Student: What is the target, and where does the binder sit?

Tutor: It is HypA, a hydrogenase maturation factor from Azorhizobium caulinodans. The site combines its N-terminal helix with its C-terminal strand. All structures and outcomes here come from computed predictions, not from measurements.

Student: The target sequence is: MHEMAICESLRVSMEEAARAQDFSRVTRVRLAIGAFAGVEVEALRFGFDVVMQGSLAEGAELVVLEEEGTAWCFDCNRTVPLATRLDPCPCCGGERLVPNGGTGMTIKDLEVV

The starting minibinder, 63 residues long, is: NRRIPMNGMSLPALYILYMMATDKGGLSREQRERRALAYVARLPEEERDFHRRFVERVLERAQ

In silico complex, binder last:
């Protein structure tokens, strides 16, 4: 559901861009998806294929750039990588962590014809 | 082929715009605002303040 809604809004955005910039087909879409964004990438790929059927982006390549999750560690005073939000600091084992990267999802660019 | 940069456009922000501009059910402005804020509440905690302010800006422009 969440991933389907993302794909629907993406389709509408591309349709608007096509009118504004005079193109008729999208051949590639590049997205940046953070590790902490709460998005399952394989579900997103499935939703993309379904939602884009019959659209200007049907058959387009979906390129997902997965962005690392990071957090500030108040015990180490530095940013550390985290695989999940629940992991302790990989450097010191501390739990005083505040996520500071990998929380969003964005469109990088389109390739069009 | 051309490359069209999207400048890191937020996907949740696009969905908020879609919900608030596309009203097929005759929802009031207040009802659309409530829907958008309910969506924002389901985003990662770190994304909520930005997108809540985004909803507010969209509503202000709709006056």
């Amino acid at each position: 559901m969440h991933e389907m809604a993302i794909c629907e809004s993406l389709r509408v955005s591309m349709e608007e861009a096509a009118r504004a910039q005079d193109f008729s087909r999208v051949t590639r879409v590049r997205l940046a998806i953070g590790a902490f964004a709460g998005v399952e990438v394989e579900a997103l790929r499935f939703g993309f294929d379904v939602v884009m059927q019959g659209s200007l982006a049907e058959g387009a390549e979906l390129v997902v750039l997965e962005e690392e999750g990071t957090a500030w560690c108040f015990d180490c005073n530095r940013t550390v990588p985290l695989a999940t939000r629940l992991d302790p600091c990989p450097c010191c084992g501390g739990e005083r962590l505040v996520p500071n990267g990998g929380t969003g999802m964005t469109i990088k660019d389109l390739e069009v014809v | 082929n051309r490359r069209i940069p999207m400048n890191g456009m937020s996907l949740p922000a696009l969905y908020i715009l879609y919900m608030m501009a596309t009203d097929k059910g005759g929802l009031s402005r207040e009802q659309r605002e409530r829907r958008a804020l309910a969506y924002v509440a389901r985003l990662p905690e770190e994304e909520r303040d930005f997108h809540r302010r985004f909803v507010e800006r969209v509503l202000e422009r709709a006056q």

Would the P5→D, G8→D variant hurt the binder's grip?

Tutor: No, predicted binding improves, making this the best design so far. Binder D8 keeps glycine's backbone hydrogen bond to target I107, and adds packing against T106 and a salt bridge with K108. Binder position 5 only grazes target K108 and D109, before and after. This variant alone cannot tell us which mutation helps.

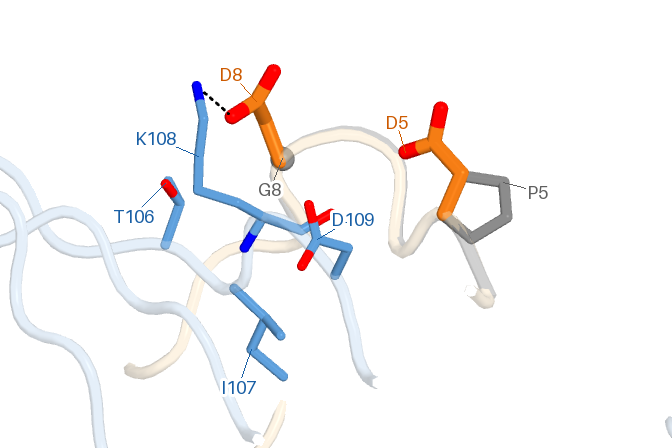
G8→D and P5→D by target T106, I107, K108 and D109, with old side chains gray, new ones orange and target residues blue. Throughout, dashed lines are the polar contacts of just the one model drawn; the discussion ignores those that don't recur across predictions.

Student: Should I worry that M9→L with P12→T might wreck binding?

Tutor: A little: it is predicted to weaken slightly, so neither is kept. Binder position 9 still bonds to the backbone of target I107, and 12 still rests on M105. Nearby contacts rearrange, with binder L14 leaving target I107, but no single cause stands out.

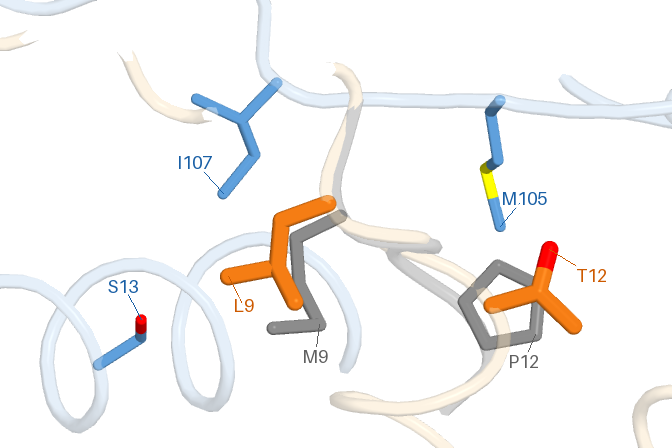
M9→L and P12→T with target S13, M105 and I107.

Student: If the best design so far acquires D5→W and E46→D, which way does binding move?

Tutor: Far downward, most likely. The shorter binder D46 keeps the salt bridge to target R85 but loses P99, and binder R3 switches its salt bridge from target D109 to E111. W5, like D5, hardly meets the target. These changes don't readily explain so large a drop.

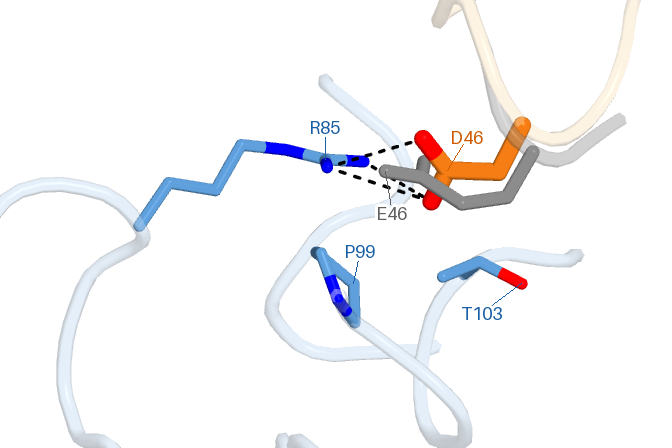
E46→D with target R85, P99 and T103.

Student: Would M9→N with Y15→H loosen the grip?

Tutor: Yes, predicted binding is far weaker. Binder M9 pairs with target I107, and Y15, in the first helix, lies against target A5 and S9. With both replaced, the binder cannot be placed reliably, and I can't separate their effects.

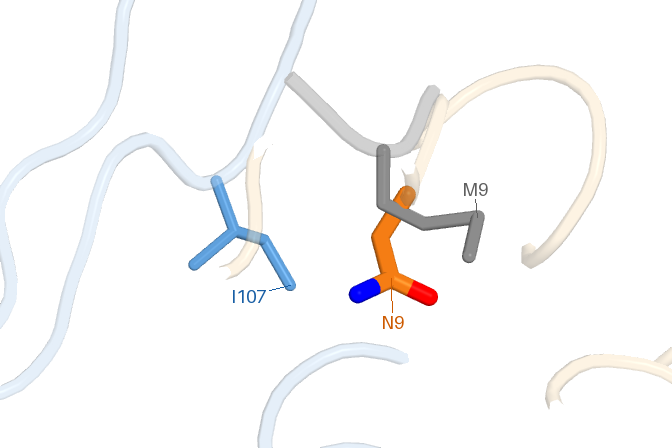
M9→N with target I107.

Student: Is M9→S alone cause for concern?

Tutor: Yes, binding is predicted to worsen. Serine keeps the backbone bond and even packs against target I107, but binder L11, L14 and Y15 lose target T106, I107 and S9, respectively. Methionine may help seat the helix that follows it.

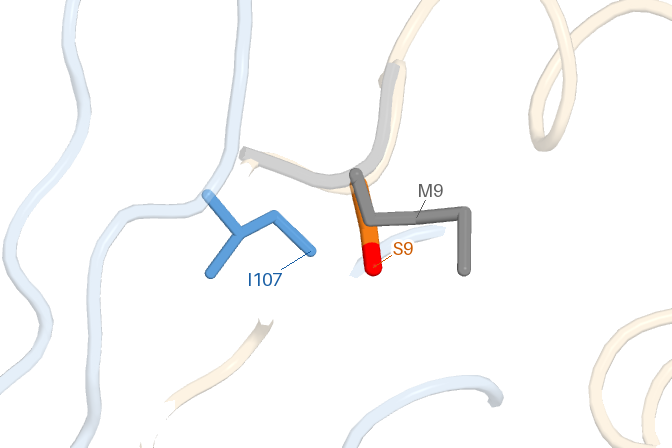
M9→S with target I107.

Student: Where would D5→Y with L14→S take binding?

Tutor: Far downward, by prediction. Binder L14 packs against target S13 and I107, whereas serine only hydrogen-bonds to S13. Binder Y5 gains packing on target D109, but the pose shifts and binder M6 loses its packing on K108 and D109. Removing a hydrophobic side chain may cost something, as may losing D5.

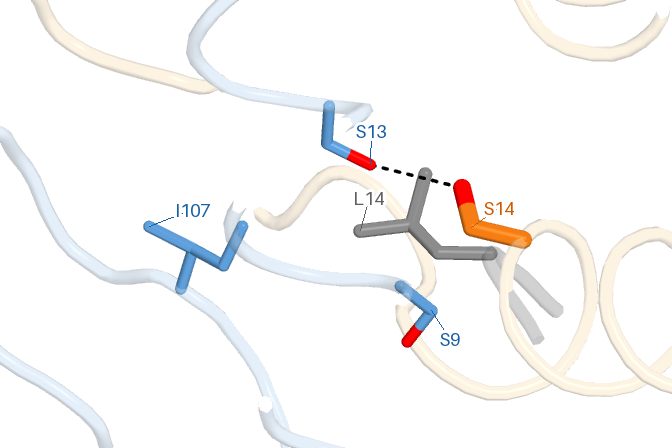
L14→S with target S9, S13 and I107.

Student: Would D5→Y hurt when paired with D8→H?

Tutor: Yes, modelled binding is much weaker. Both aspartates near target K108 are gone, including its salt-bridge partner. No trustworthy arrangement emerges, so the new contacts are unknown.

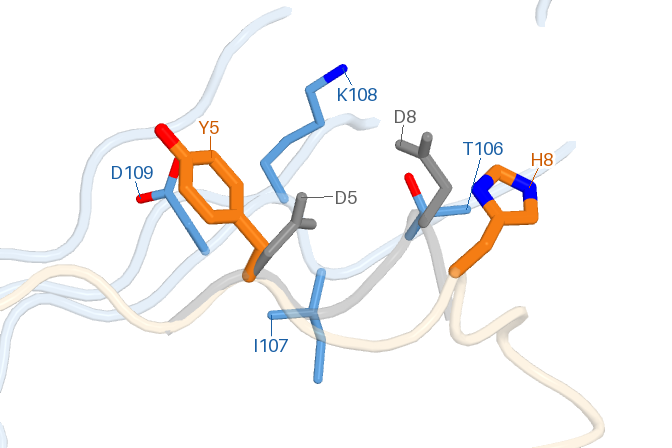
D8→H and D5→Y with target T106, I107, K108 and D109.

Student: Should I be worried about D8→V by itself?

Tutor: Yes, a large loss is predicted. Where D8 meets target T106, I107 and K108, valine leaves no dependable complex to inspect. Its branched side chain may fit the backbone shape here poorly.

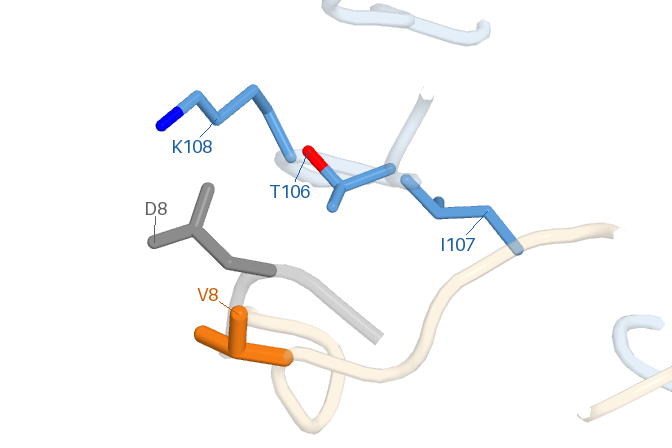
D8→V with target T106, I107 and K108.

Student: Suppose the design acquires I4→V and E46→Q. Which way does binding go?

Tutor: Probably nowhere: the prediction stays flat, and neither is kept. Binder V4 loses target Q21 but retains F23, V112 and the backbone bond to L110, so a smaller hydrophobic residue seems adequate. Binder Q46 trades the salt bridge with target R85 for a hydrogen bond to the backbone of P99.

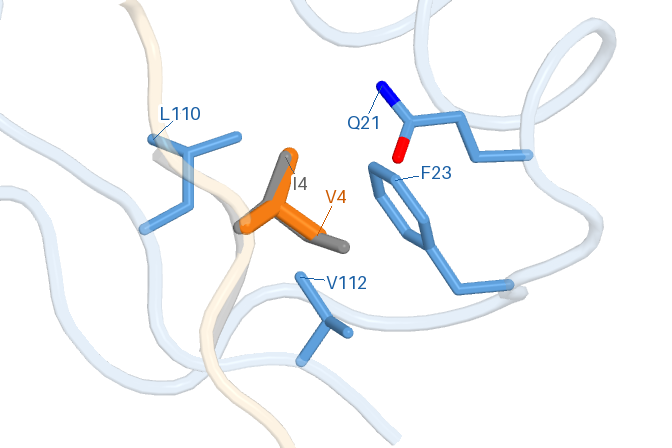
I4→V with target Q21, F23, L110 and V112.

Student: Would D5→K weaken the binder's hold?

Tutor: Yes, the predicted hold is far weaker, with no reliable placement. D5 only skims target K108 and D109, yet this position clearly matters. Lysine might repel K108, and losing a favorable negative charge would also fit the tryptophan and tyrosine variants.

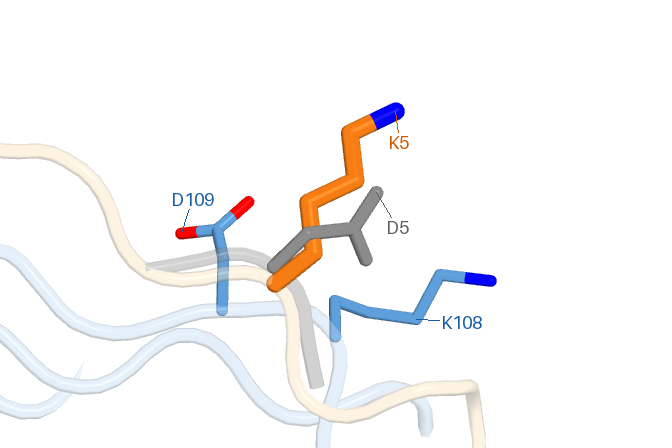
D5→K with target K108 and D109.

Student: Might D8→Y wreck binding?

Tutor: Yes, it is predicted to fall sharply. Tyrosine cannot reproduce D8's salt bridge with target K108, and its ring may be hard to accommodate. The complex is too uncertain to show new contacts.

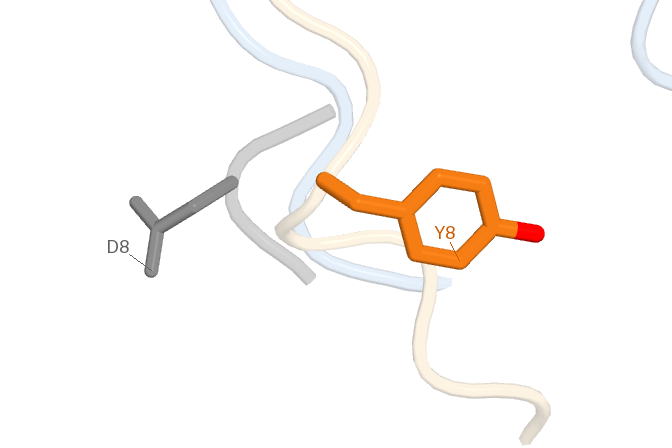
D8→Y, with the old binder laid onto the new pose and no target residue close enough to draw.

Student: In which direction would the reversal D8→G move binding?

Tutor: Probably neither: computed binding is about the same, and D8 stays. Glycine keeps the backbone bond to target I107 without the K108 salt bridge, so that bridge looks dispensable, and P5→D probably accounts for the earlier gain. Glycine and aspartate both tolerate unusual backbone angles, which might explain why they suit position 8 better than valine or tyrosine.

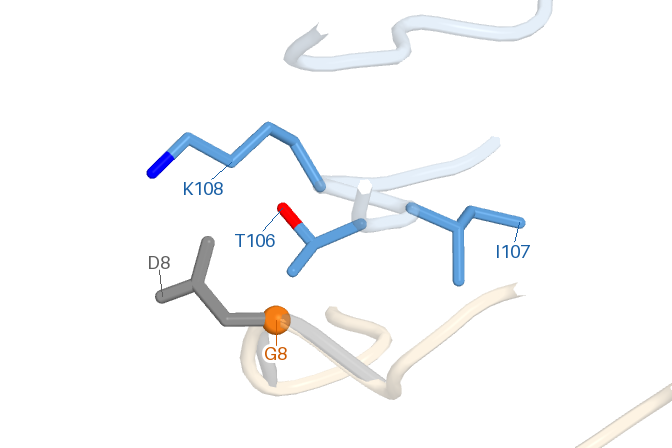
D8→G with target T106, I107 and K108.

Student: Would D8→G hurt together with E47→T?

Tutor: Yes, predicted binding weakens. In the binder's third helix, T47 still touches target T103 but loses glutamate's hydrogen bond to it and the packing on G104. Since D8→G alone is about neutral, E47→T is the likely cause, perhaps through its shorter reach.

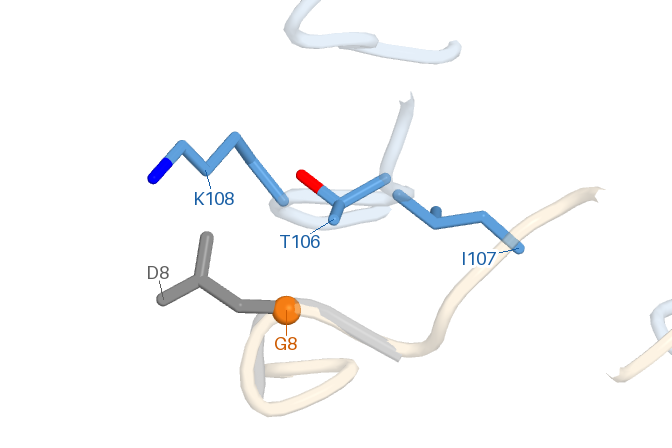
D8→G in this double variant, with target T106, I107 and K108.

Student: Should Y39→I worry me?

Tutor: No, binding is predicted to improve greatly, and this becomes the best design so far. Y39, in the binder's second helix, leans on target H2, while isoleucine has no lasting target contact. Elsewhere, binder M6 gains target A17, D8 hydrogen-bonds to T106 and M9 packs against I107, though the first helix loses some contacts. Isoleucine may let the binder's helices settle differently, but the contacts don't establish that.

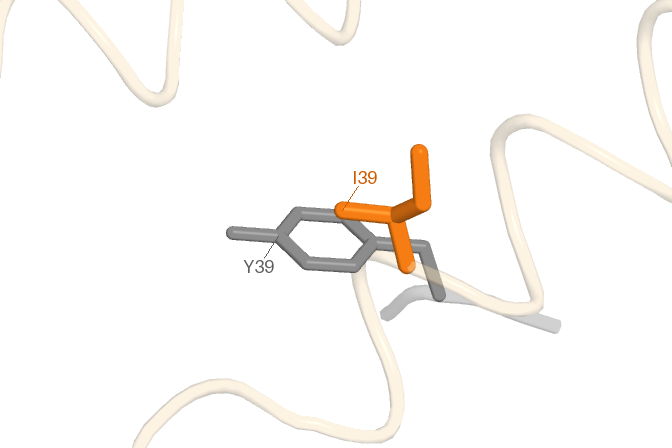
Y39→I, with the old binder laid onto the new pose and no target residue close enough to draw.

Student: If that design acquires P12→T and E60→D, where does binding go?

Tutor: Slightly upward, by prediction, so both join the best design so far. Binder P12 only rests on target M105, whereas T12 hydrogen-bonds to its backbone, offering an amide hydrogen and a hydroxyl that proline lacks. Binder position 60 has no steady contact either way. T12 is the plausible contributor, but it is never tested alone, and it fares slightly worse alongside M9→L.

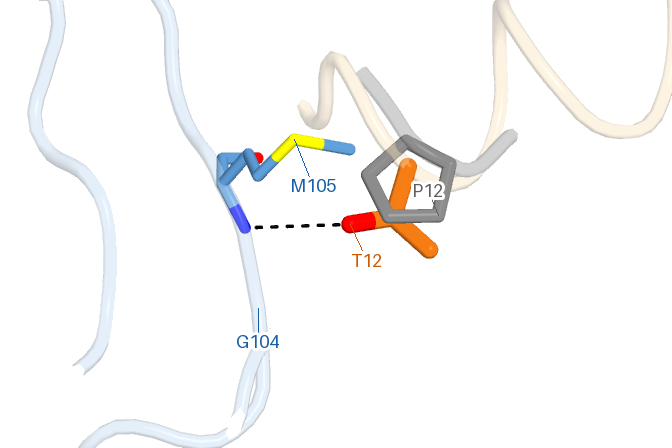
P12→T with target G104 and M105.

Student: Would R57→H hurt the grip?

Tutor: No, binding is expected to hold steady, and R57 stays. This third-helix arginine forms a salt bridge with target E16 but sits near the like-charged R19. Histidine keeps the packing on target V12, E15 and E16 and hydrogen-bonds to E15, E16 and R19, while binder R53 loses E16 and R19. The gains and losses may cancel.

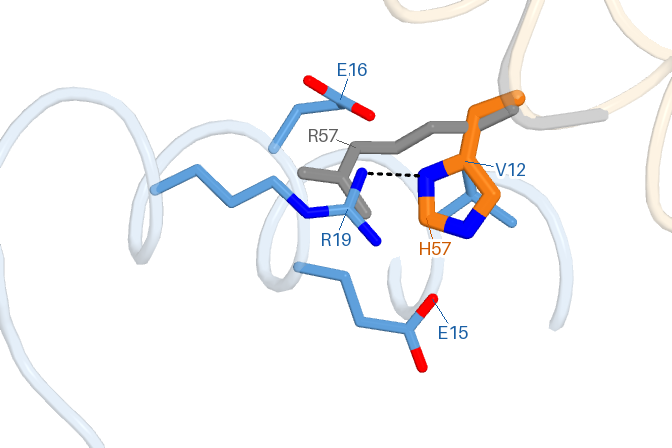
R57→H with target V12, E15, E16 and R19.

Student: Which design is best overall?

Tutor: The one carrying P5→D, G8→D, P12→T, Y39→I and E60→D, which is predicted to bind far better than the start. Its sequence is: NRRIDMNDMSLTALYILYMMATDKGGLSREQRERRALAIVARLPEEERDFHRRFVERVLDRAQ

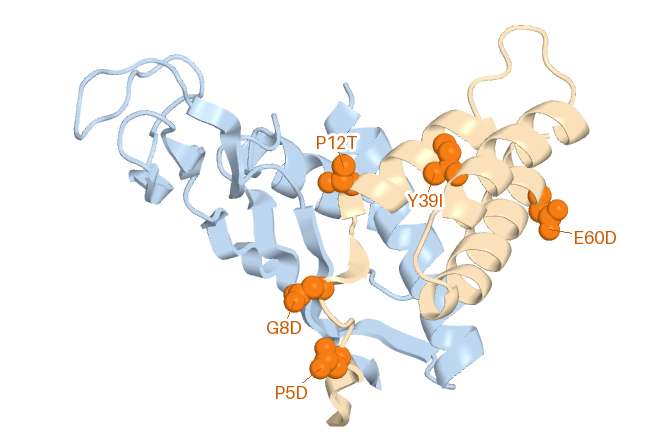
The final complex, with the target pale blue, the binder pale orange and side chains that differ from the start as orange spheres.

Student: What does this target want from a binder?

Tutor: The predictions favor backbone pairing along the target's strand from M105 to V112, through binder R2, I4, M6, D8, M9, L11 and T12. Hydrophobic side chains at 4, 6 and 11 pack alongside it. Binder L14, Y15, Y18, F50, F54 and V58 cover the target's helix with nonpolar and aromatic surface, while R57 and R61 form salt bridges with target E16 and E15.

They also favor aspartate at binder position 5, aspartate or glycine at 8, methionine at 9, isoleucine over tyrosine at 39 and, tentatively, threonine at 12. They disfavor lysine at 5, valine or tyrosine at 8 and serine at 9. Aromatics at 5 and polar replacements at 14 or 15 look risky too, though that evidence comes only from paired mutations.